The target was an Lcl C-terminal domain-containing protein from Gammaproteobacteria, possibly a single domain of a longer chain.

Target sequence: MPTKMCFRRRVLTILLMVISGSLLAQDCDPKTYASTPSEQFREHANGTVTDTKSKLAWMRCPLGMQWQGGSCVGVAAQYEWKDAGRLIKRMNGDAGFAGYRDWRLPTLKELEGIVEHRCISPATNLEIFPAMPPTGFWSATPERNHEKGIWLVYFLHGKSYMGNMQQEWKVRLVRDAR

Starting design, a 70-residue minibinder: MSLEDYSPAELRAGARELFRGGGYDPAPDATEIEVIRIAADRMWDLGEEPDPELARAFAEVYIEEQEAAR

Predicted structure:
Amino acid sequence: MPTKMCFRRRVLTILLMVISGSLLAQDCDPKTYASTPSEQFREHANGTVTDTKSKLAWMRCPLGMQWQGGSCVGVAAQYEWKDAGRLIKRMNGDAGFAGYRDWRLPTLKELEGIVEHRCISPATNLEIFPAMPPTGFWSATPERNHEKGIWLVYFLHGKSYMGNMQQEWKVRLVRDAR
Amino acid sequence: MSLEDYSPAELRAGARELFRGGGYDPAPDATEIEVIRIAADRMWDLGEEPDPELARAFAEVYIEEQEAAR
């Protein structure tokens, strides 16, 4: 019997493990105040939320997923940074989303603003951003001292890293909620 | 690299290296969440995208070995 199968089974036990819930494996420290409490957000039926603290409106789903049945379905898409920019411009030039045509990549600071610091895997509020993948998300913020450097937030643990604009990462869009 | 690429012995050796020095030593009272966070950050600093299952596996092995050493 393969030893790898036994180790893997602490997560996926005998393949017949009733739970894929441990796949998400979000863990949150109950002793720490939430940095993005659900009451900070005003939810809308159109697949957006308004963050009342930052005055930003966010898409609830990453690009590639669809807002459906009060959640996000499908698979989040990944983009090179410039391709994300072109897609956003095209979307805004056409129908936009939820009646708005001013969607954009978040700045690094804005994207860090939706990190839930008491949680990992993912480090975000899953009530507000359901099915959030615990992976990297592009910001609009370039690294001044690196020609191809673009900042991202990695939502496994909510840490920011400099990526290369030719890599592919996920995208969550934002707009000013004025 | 995914968790499937590691034998149990490789996980133990990897965990020992992952948390060794350089400001990555978990505090004695660190929670499992804190150890996983350190593992993910260290993996990134070593040039690896931190696979969530692998980061957790390294953290669990580290914690088990710390408990056994008491």
């Amino acid at each position: 019997m393969p030893t790898k199968m036994c180790f893997r089974r602490r997560v996926l036990t005998i393949l017949l493990m009733v739970i894929s819930g441990s796949l998400l494996a979000q863990d949150c420290d109950p002793k720490t105040y939430a940095s993005t409490p659900s009451e900070q957000f005003r939810e809308h039926a159109n697949g957006t939320v308004t963050d009342t603290k930052s005055k930003l409106a966010w898409m609830r789903c990453p690009l590639g997923m669809q807002w459906q049945g009060g959640s996000c379905v499908g698979v989040a898409a990944q983009y090179e940074w410039k391709d994300a920019g072109r897609l956003i411009k095209r979307m805004n030039g056409d129908a936009g989303f939820a009646g708005y045509r001013d969607w954009r990549l978040p700045t690094l600071k804005e994207l860090e603003g939706i990190v839930e610091h008491r949680c990992i895997s993912p480090a975000t509020n899953l009530e507000i951003f359901p099915a959030m993948p615990p992976t990297g998300f592009w910001s609009a913020t370039p690294e001044r001292n690196h020609e191809k450097g673009i900042w991202l937030v990695y939502f496994l643990h909510g840490k920011s890293y400099m990526g290369n604009m030719q890599q592919e990462w996920k995208v969550r869009l934002v707009r000013d909620a004025r | 690299m995914s968790l499937e690429d590691y034998s149990p012995a490789e996980l133990r050796a990897g965990a020992r290296e992952l948390f060794r020095g350089g400001g990555y030593d978990p505090a004695p009272d660190a929670t499992e969440i804190e150890v996983i966070r350190i593992a993910a950050d260290r993996m990134w600093d070593l040039g690896e995208e931190p696979d969530p299952e692998l980061a957790r596996a390294f953290a669990e092995v580290y914690i088990e070995e710390q408990e056994a050493a008491r």

The site was made mostly of loops and strands. At one end lay the target's acidic D27 and D29 and the loop from H117 to I120; at the other were L156, H157, K159 and the aromatic Y154, Y161 and W169. The binder laid its second helix across this surface, with further contacts from the following loop and third helix. All structures and binding effects here are model predictions, and experiments might show something different.

## Round 1: R37K

The binder's R37, on the second helix, hydrogen-bonded to the backbone of target H117 and rested against I120. The R37K variant was predicted to be a better binder than the starting design, and it became the incumbent. Lysine kept both interactions and also reached target H157. Its slimmer tip probably fitted this space more easily while still donating a hydrogen bond.

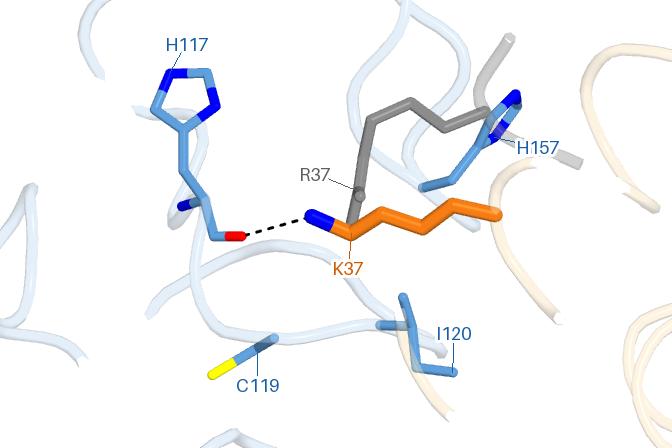
R37K near target H117, C119, I120 and H157, with the old side chain in gray, the new one in orange and the target's residues in blue. Throughout, dashed lines are the polar contacts of just the one model drawn; the discussion ignores those that don't recur across predictions.

## Round 2: Y6F

Y6F removed the hydroxyl from a binder loop residue that had no lasting contact with the target. Predicted affinity stayed about level, and the incumbent was kept. The binder settled in a different position, but phenylalanine also stayed clear of the target, suggesting that the hydroxyl mattered little.

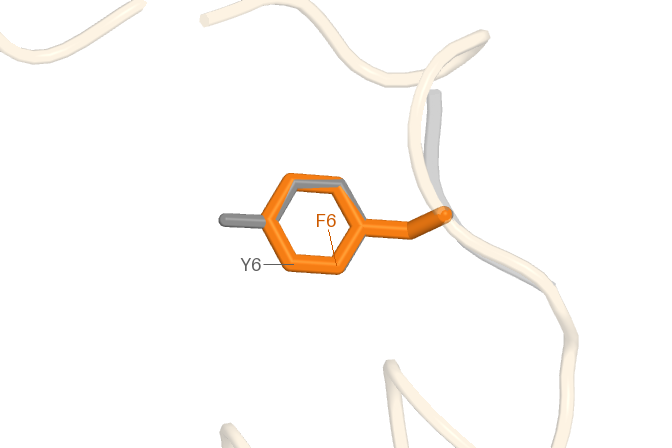
Y6F, with the old binder overlaid on the new pose and no target residue close enough to draw.

## Round 3: I36R, D45H and E48Y

The binder's I36 leaned on target I120, while D45, at the end of the same helix, and E48, in the next loop, had no consistent partners. The binder with I36R, D45H and E48Y was a far stronger predicted hit than the incumbent, and all three changes were carried forward.

R36 kept the I120 contact and formed a salt bridge with target D27, while the binder's R56 lost its own bridge to D27. H45 grazed target Y161, Y48 stayed free, and K37 gained a hydrogen bond to the target's C119 backbone. Arginine plausibly suits a spot with both a hydrophobic and an acidic neighbor, but the gain could not be assigned to any one change.

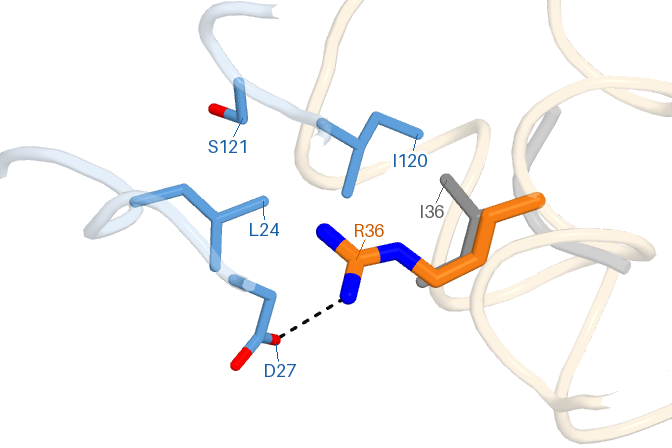
I36R with target L24, D27, I120 and S121.

## Round 4: K37Y

K37Y replaced the lysine that now bonded to the backbone of target H117 and C119 and lay against I120 and H157. Applied to the incumbent, it was predicted to disfavor binding strongly and was dropped. The variant could not be placed reliably on the target. A broad, rigid ring probably could not follow lysine's path to the backbone.

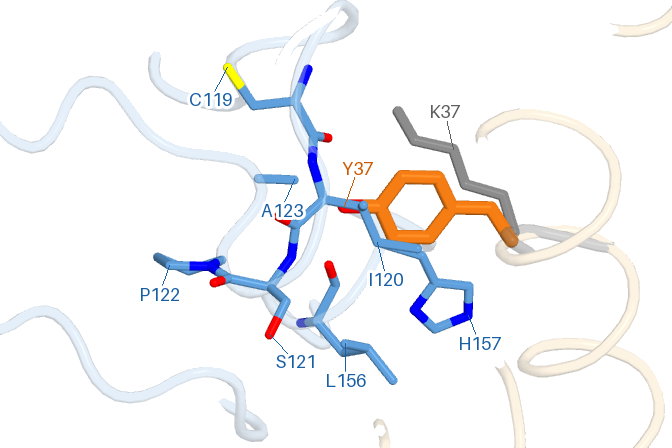
The K37Y variant overlaid on the earlier pose, near target C119, I120, S121 and H157.

## Round 5: P50M

P50, in the binder's loop after the second helix, touched target Y154 and L156. The P50M variant was modelled as a better binder than the incumbent and took its place. Methionine touched only Y154, and the binder's H45 settled against Y161, while its E49 lost a hydrogen bond to Y154 and its contacts with Y154 and W169. A flexible side chain may suit the Y154 ring, but with these losses the contacts did not clearly explain the gain.

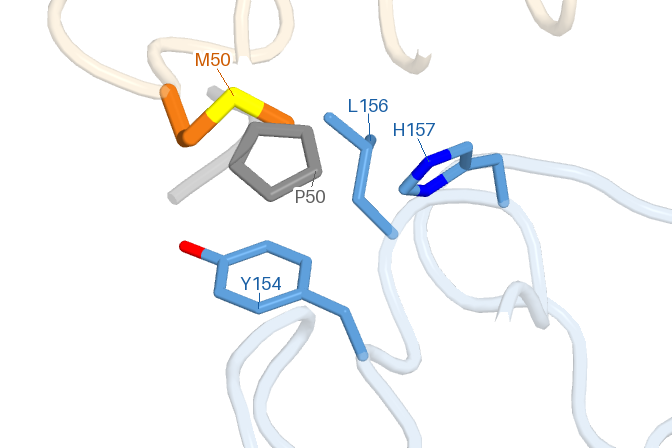
P50M beside target Y154, L156 and H157.

## Round 6: I33V

I33V shortened a binder side chain that sat against target D27, C28, D29 and I120. Computed affinity was essentially flat, so I33 stayed. Valine kept the same partners, suggesting that either branched side chain could fill the spot. The binder's T31 gained a hydrogen bond to target D29, but its E34 came close to that same negative charge, and the two effects may have offset each other.

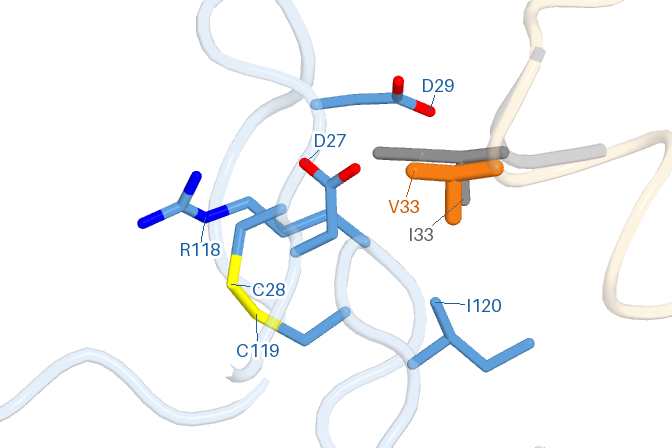
I33V among target D27, C28, D29 and I120.

## Round 7: D41A

The binder's D41 formed a salt bridge with target K159 and a hydrogen bond with Y161. The binder with D41A was a weaker predicted hit than the incumbent and was set aside. Alanine only brushed target H157 and Y161. Losing the carboxylate, which had served both polar partners, was the likely cost.

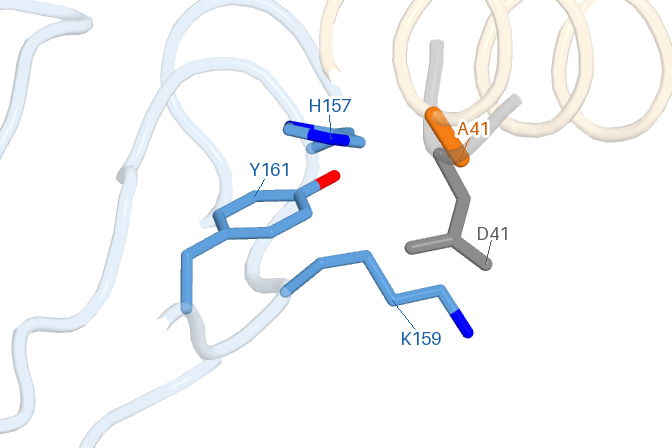
D41A with target H157, K159 and Y161.

## Round 8: D41Y

D41Y put an aromatic ring in place of the same aspartate, the partner of target K159 and Y161. The change was predicted to weigh heavily against binding, and D41 was retained. No dependable bound arrangement emerged. Like alanine, tyrosine lacks the charge to pair with K159, and its bulk may have added crowding.

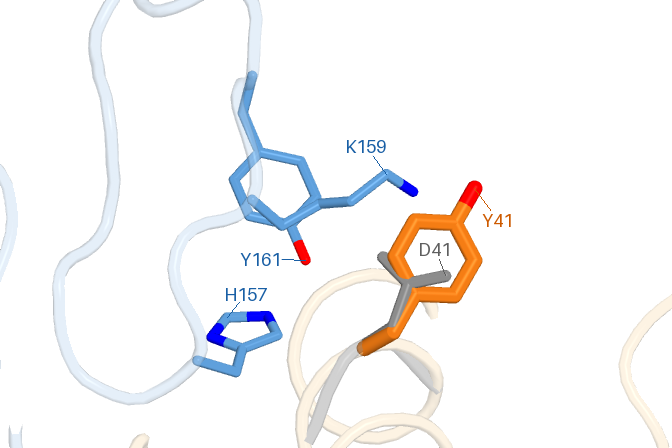
The D41Y variant superimposed on the earlier pose, beside target H157, K159 and Y161.

## Round 9: I33F, R36F and A40F

Three residues on the binder's second helix became phenylalanine: I33, which met target D27 to D29 and I120; R36, which paired with D27 and touched I120; and A40, which faced L156 and H157. The variant was predicted to be a far worse binder than the incumbent and was discarded. Its position on the target was uncertain. Added bulk and the removal of R36's charge were plausible causes, though their shares could not be separated.

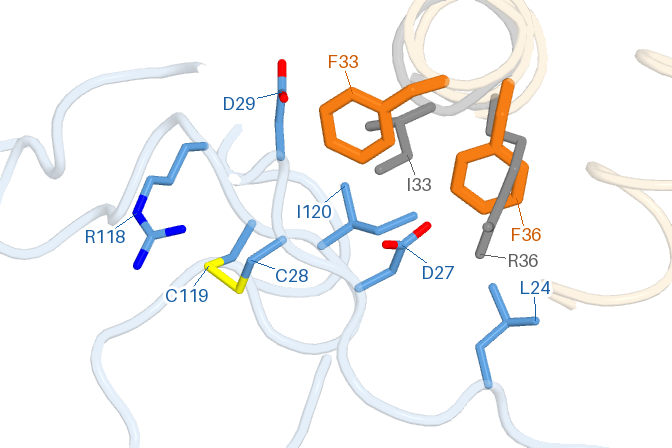
I33F and R36F near target D27, C28, D29 and I120.

## Round 10: A40Y

A40Y on its own enlarged the small binder residue facing target L156 and H157. Predicted affinity fell sharply, and alanine stayed. Tyrosine kept those neighbors, reached I120 and hydrogen-bonded to target S121, but the binder's K37 lost its bond to the C119 backbone and its contact with H157. The ring probably made its new contacts by disturbing a more valuable fit next door.

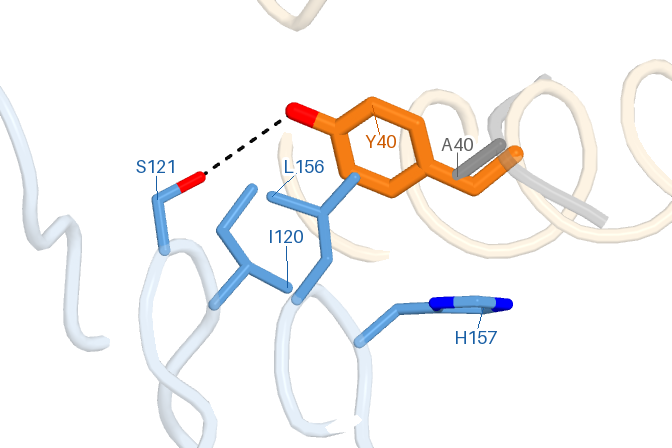
A40Y with target I120, S121, L156 and H157.

## Round 11: K37M

K37M exchanged the lysine bonded to the target's H117 and C119 backbone for an uncharged side chain of similar shape. The resulting binder was a far weaker predicted hit than the incumbent and was not kept. It found no convincing placement on the target. Since methionine supplies a hydrophobic stem but no amino group, contact with I120 and H157 was apparently not enough without the polar tip.

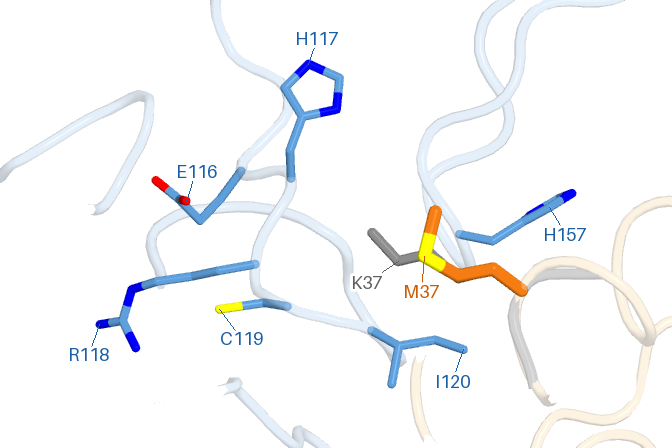
The K37M variant overlaid on the earlier pose, near target H117, C119, I120 and H157.

## Round 12: Y6N, W44V and M50N

The binder's Y6 was free of the target, W44 nestled against target L152, Y154, Y161 and W169, and M50 touched Y154. Applied together, Y6N, W44V and M50N were predicted to disfavor binding greatly, leaving the incumbent in place.

The binder moved, and its N6 met the target's C6 backbone and F7, outside the original site. V44 kept only Y161, N50 scarcely reached Y154, and the binder's H45 and P52 lost their contacts with Y161 and L156, respectively. Uncovering the aromatic patch probably hurt, although none of these changes was tested alone.

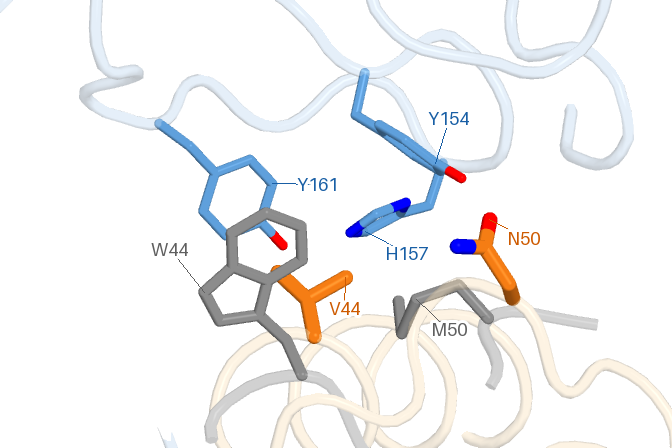
W44V and M50N near target Y154, H157 and Y161, with the old binder overlaid on the new pose.

## Round 13: H45N

H45N altered the binder histidine that rested against target Y161. The variant was expected to be about as good a binder as the incumbent, which was retained. Asparagine made only glancing contact with Y161, so close packing at this position seemed to contribute little.

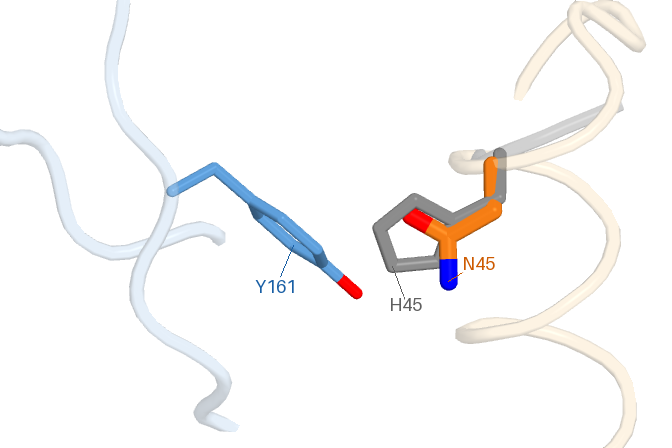
H45N beside target Y161.

## Round 14: Y6W, K37R and A40M

This round combined Y6W, at a binder position without target partners, with K37R and A40M. K37 had bonded to the target's H117 and C119 backbone and touched I120 and H157, while A40 had faced L156 and H157. Modelled affinity went down, and the changes were dropped.

W6 remained free and M40 kept alanine's neighbors, but R37 lacked the C119 bond and the H157 contact, and the binder's D41 lost its salt bridge to K159. The result agreed with the preference for lysine in round 1, though crowding by methionine may also have contributed.

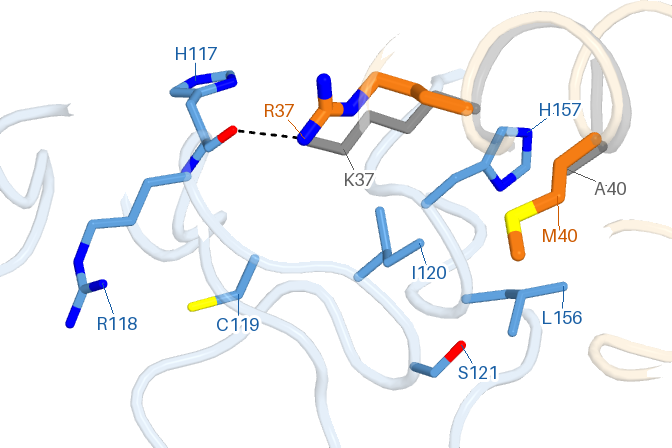
K37R and A40M with target H117, C119, I120, L156 and H157.

## Round 15: K37G

K37G removed the binder side chain that linked the target's H117 and C119 backbone with I120 and H157. This binder was a much weaker predicted hit than the incumbent, so lysine stayed. Glycine made neither hydrogen bond and only skimmed I120 and H157, and the bridge from binder D41 to target K159 also disappeared. Beyond losing lysine's interactions, glycine may have loosened the helix.

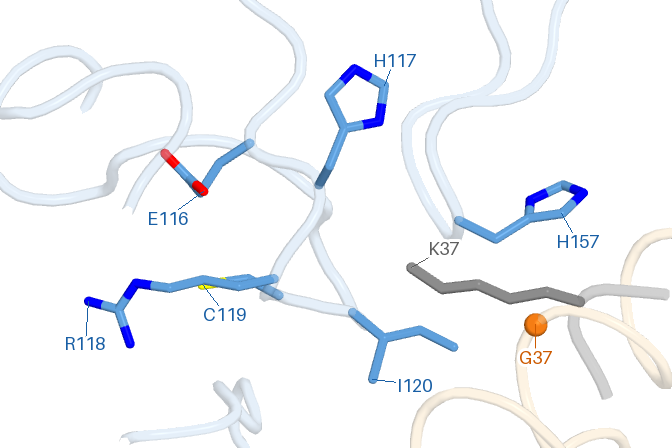
K37G near target H117, C119, I120 and H157.

## Round 16: I33E, R36E and M50P

I33E and R36E placed acids at the binder positions touching target D27 and I120, with I33 also meeting C28 and D29. M50P restored proline beside Y154. The combination was predicted to disfavor binding severely and was rejected. The complex could not be modelled with confidence. Repulsion from target D27 and D29 was a likely cause, and proline had already fared worse than methionine in round 5.

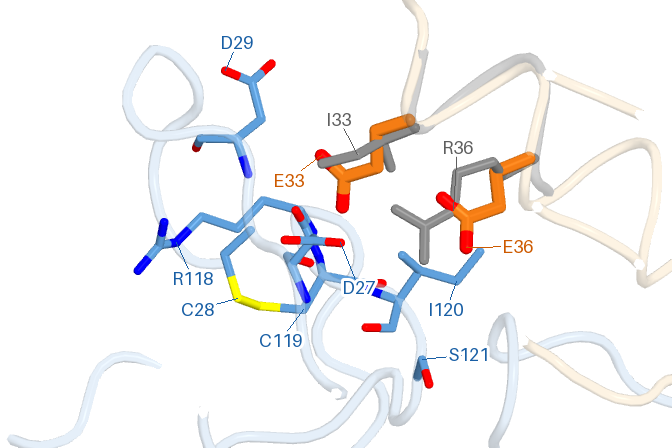
I33E and R36E near target D27, C28, D29 and I120, with the variant superimposed on the earlier pose.

## Round 17: E4Y, H45M and R56K

The binder's E4 had no regular target partner, H45 touched Y161, and R56, on the third helix, was again paired with D27 in the incumbent. The E4Y, H45M and R56K variant was predicted to bind about as well as the incumbent and was not adopted. Neither Y4 nor M45 held on to the target, and K56 lay against L24 instead of pairing with D27. The lost interactions appeared dispensable, perhaps because R36 could still satisfy D27, although the changes may have offset one another.

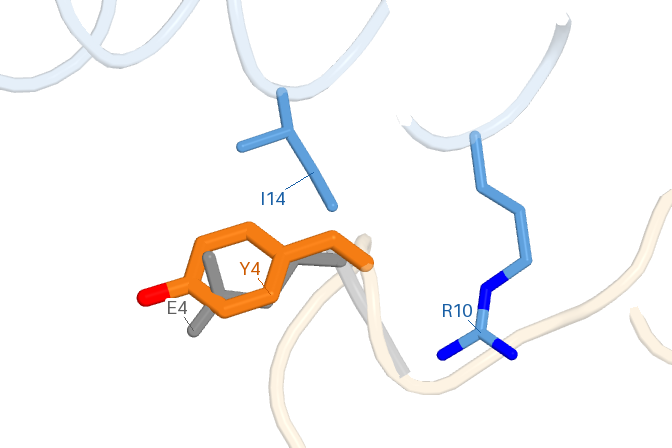
E4Y near target R10 and I14, with the old binder overlaid on the new pose.

## Round 18: M50W

M50W enlarged the binder loop residue that lay against target Y154. Predicted affinity dropped steeply, and methionine was kept. Tryptophan touched both Y154 and L156, while the binder's H45 lost its contact with Y161. That loss had mattered little in round 13, so the contacts did not account for the drop. The large, rigid ring may have fitted the loop poorly.

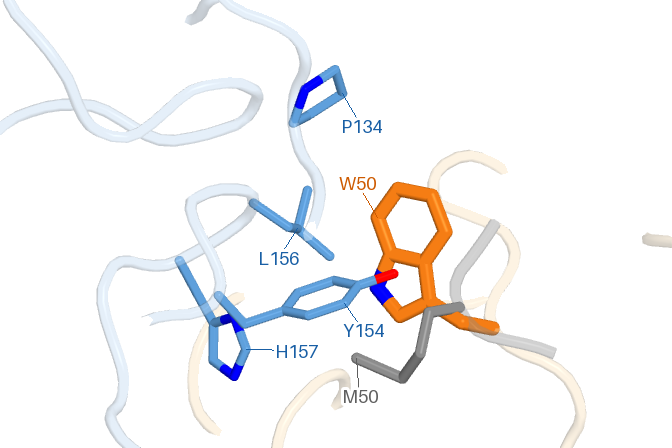
M50W with target P134, Y154, L156 and H157.

## The final design

The best design overall came from round 5 and carried I36R, R37K, D45H, E48Y and P50M. It was predicted to bind far better than the starting design, with a confidently modelled interface.

Final sequence: MSLEDYSPAELRAGARELFRGGGYDPAPDATEIEVRKIAADRMWHLGYEMDPELARAFAEVYIEEQEAAR

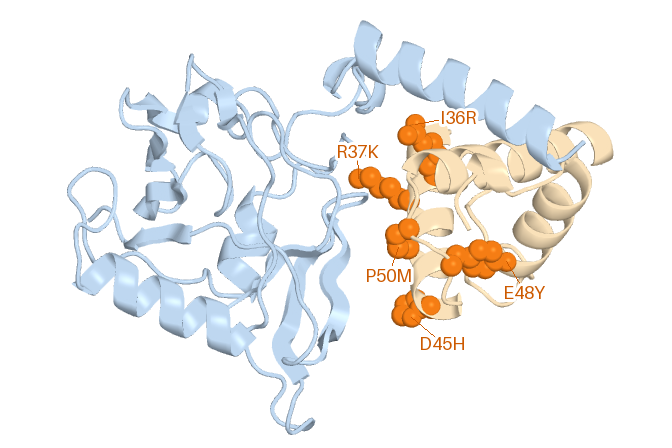
The whole final complex, with the target in pale blue, the binder in pale orange and the side chains that differ from the start as orange spheres.

## What the target wants

The predictions favored an interface carried by the binder's second helix. Position 37 did best with lysine, whose slim stem lay against target I120 and H157 while its tip bonded to the H117 and C119 backbone. Arginine was second best, and tyrosine, methionine and glycine were costly. Position 41 favored aspartate for target K159 and Y161, and position 40 did best as a small alanine against L156 and H157.

At the acidic end of the site, the favored designs had isoleucine or valine at binder position 33 and arginine at 36, facing target D27. At the aromatic end, they had tryptophan at 44 and methionine at 50. The evidence for R36 and W44 came only from their contacts and from combined changes. Binder positions 4, 6, 45 and 56 appeared tolerant of at least some substitutions.

The predictions argued against aromatic rings at 37, 40 and 41, tryptophan at 50 and, less directly, acids facing target D27 and D29 or a small residue at 44. Bulky side chains that added contacts could still lower predicted affinity, so the favored binder fitted closely and preserved the polar interactions of K37 and D41.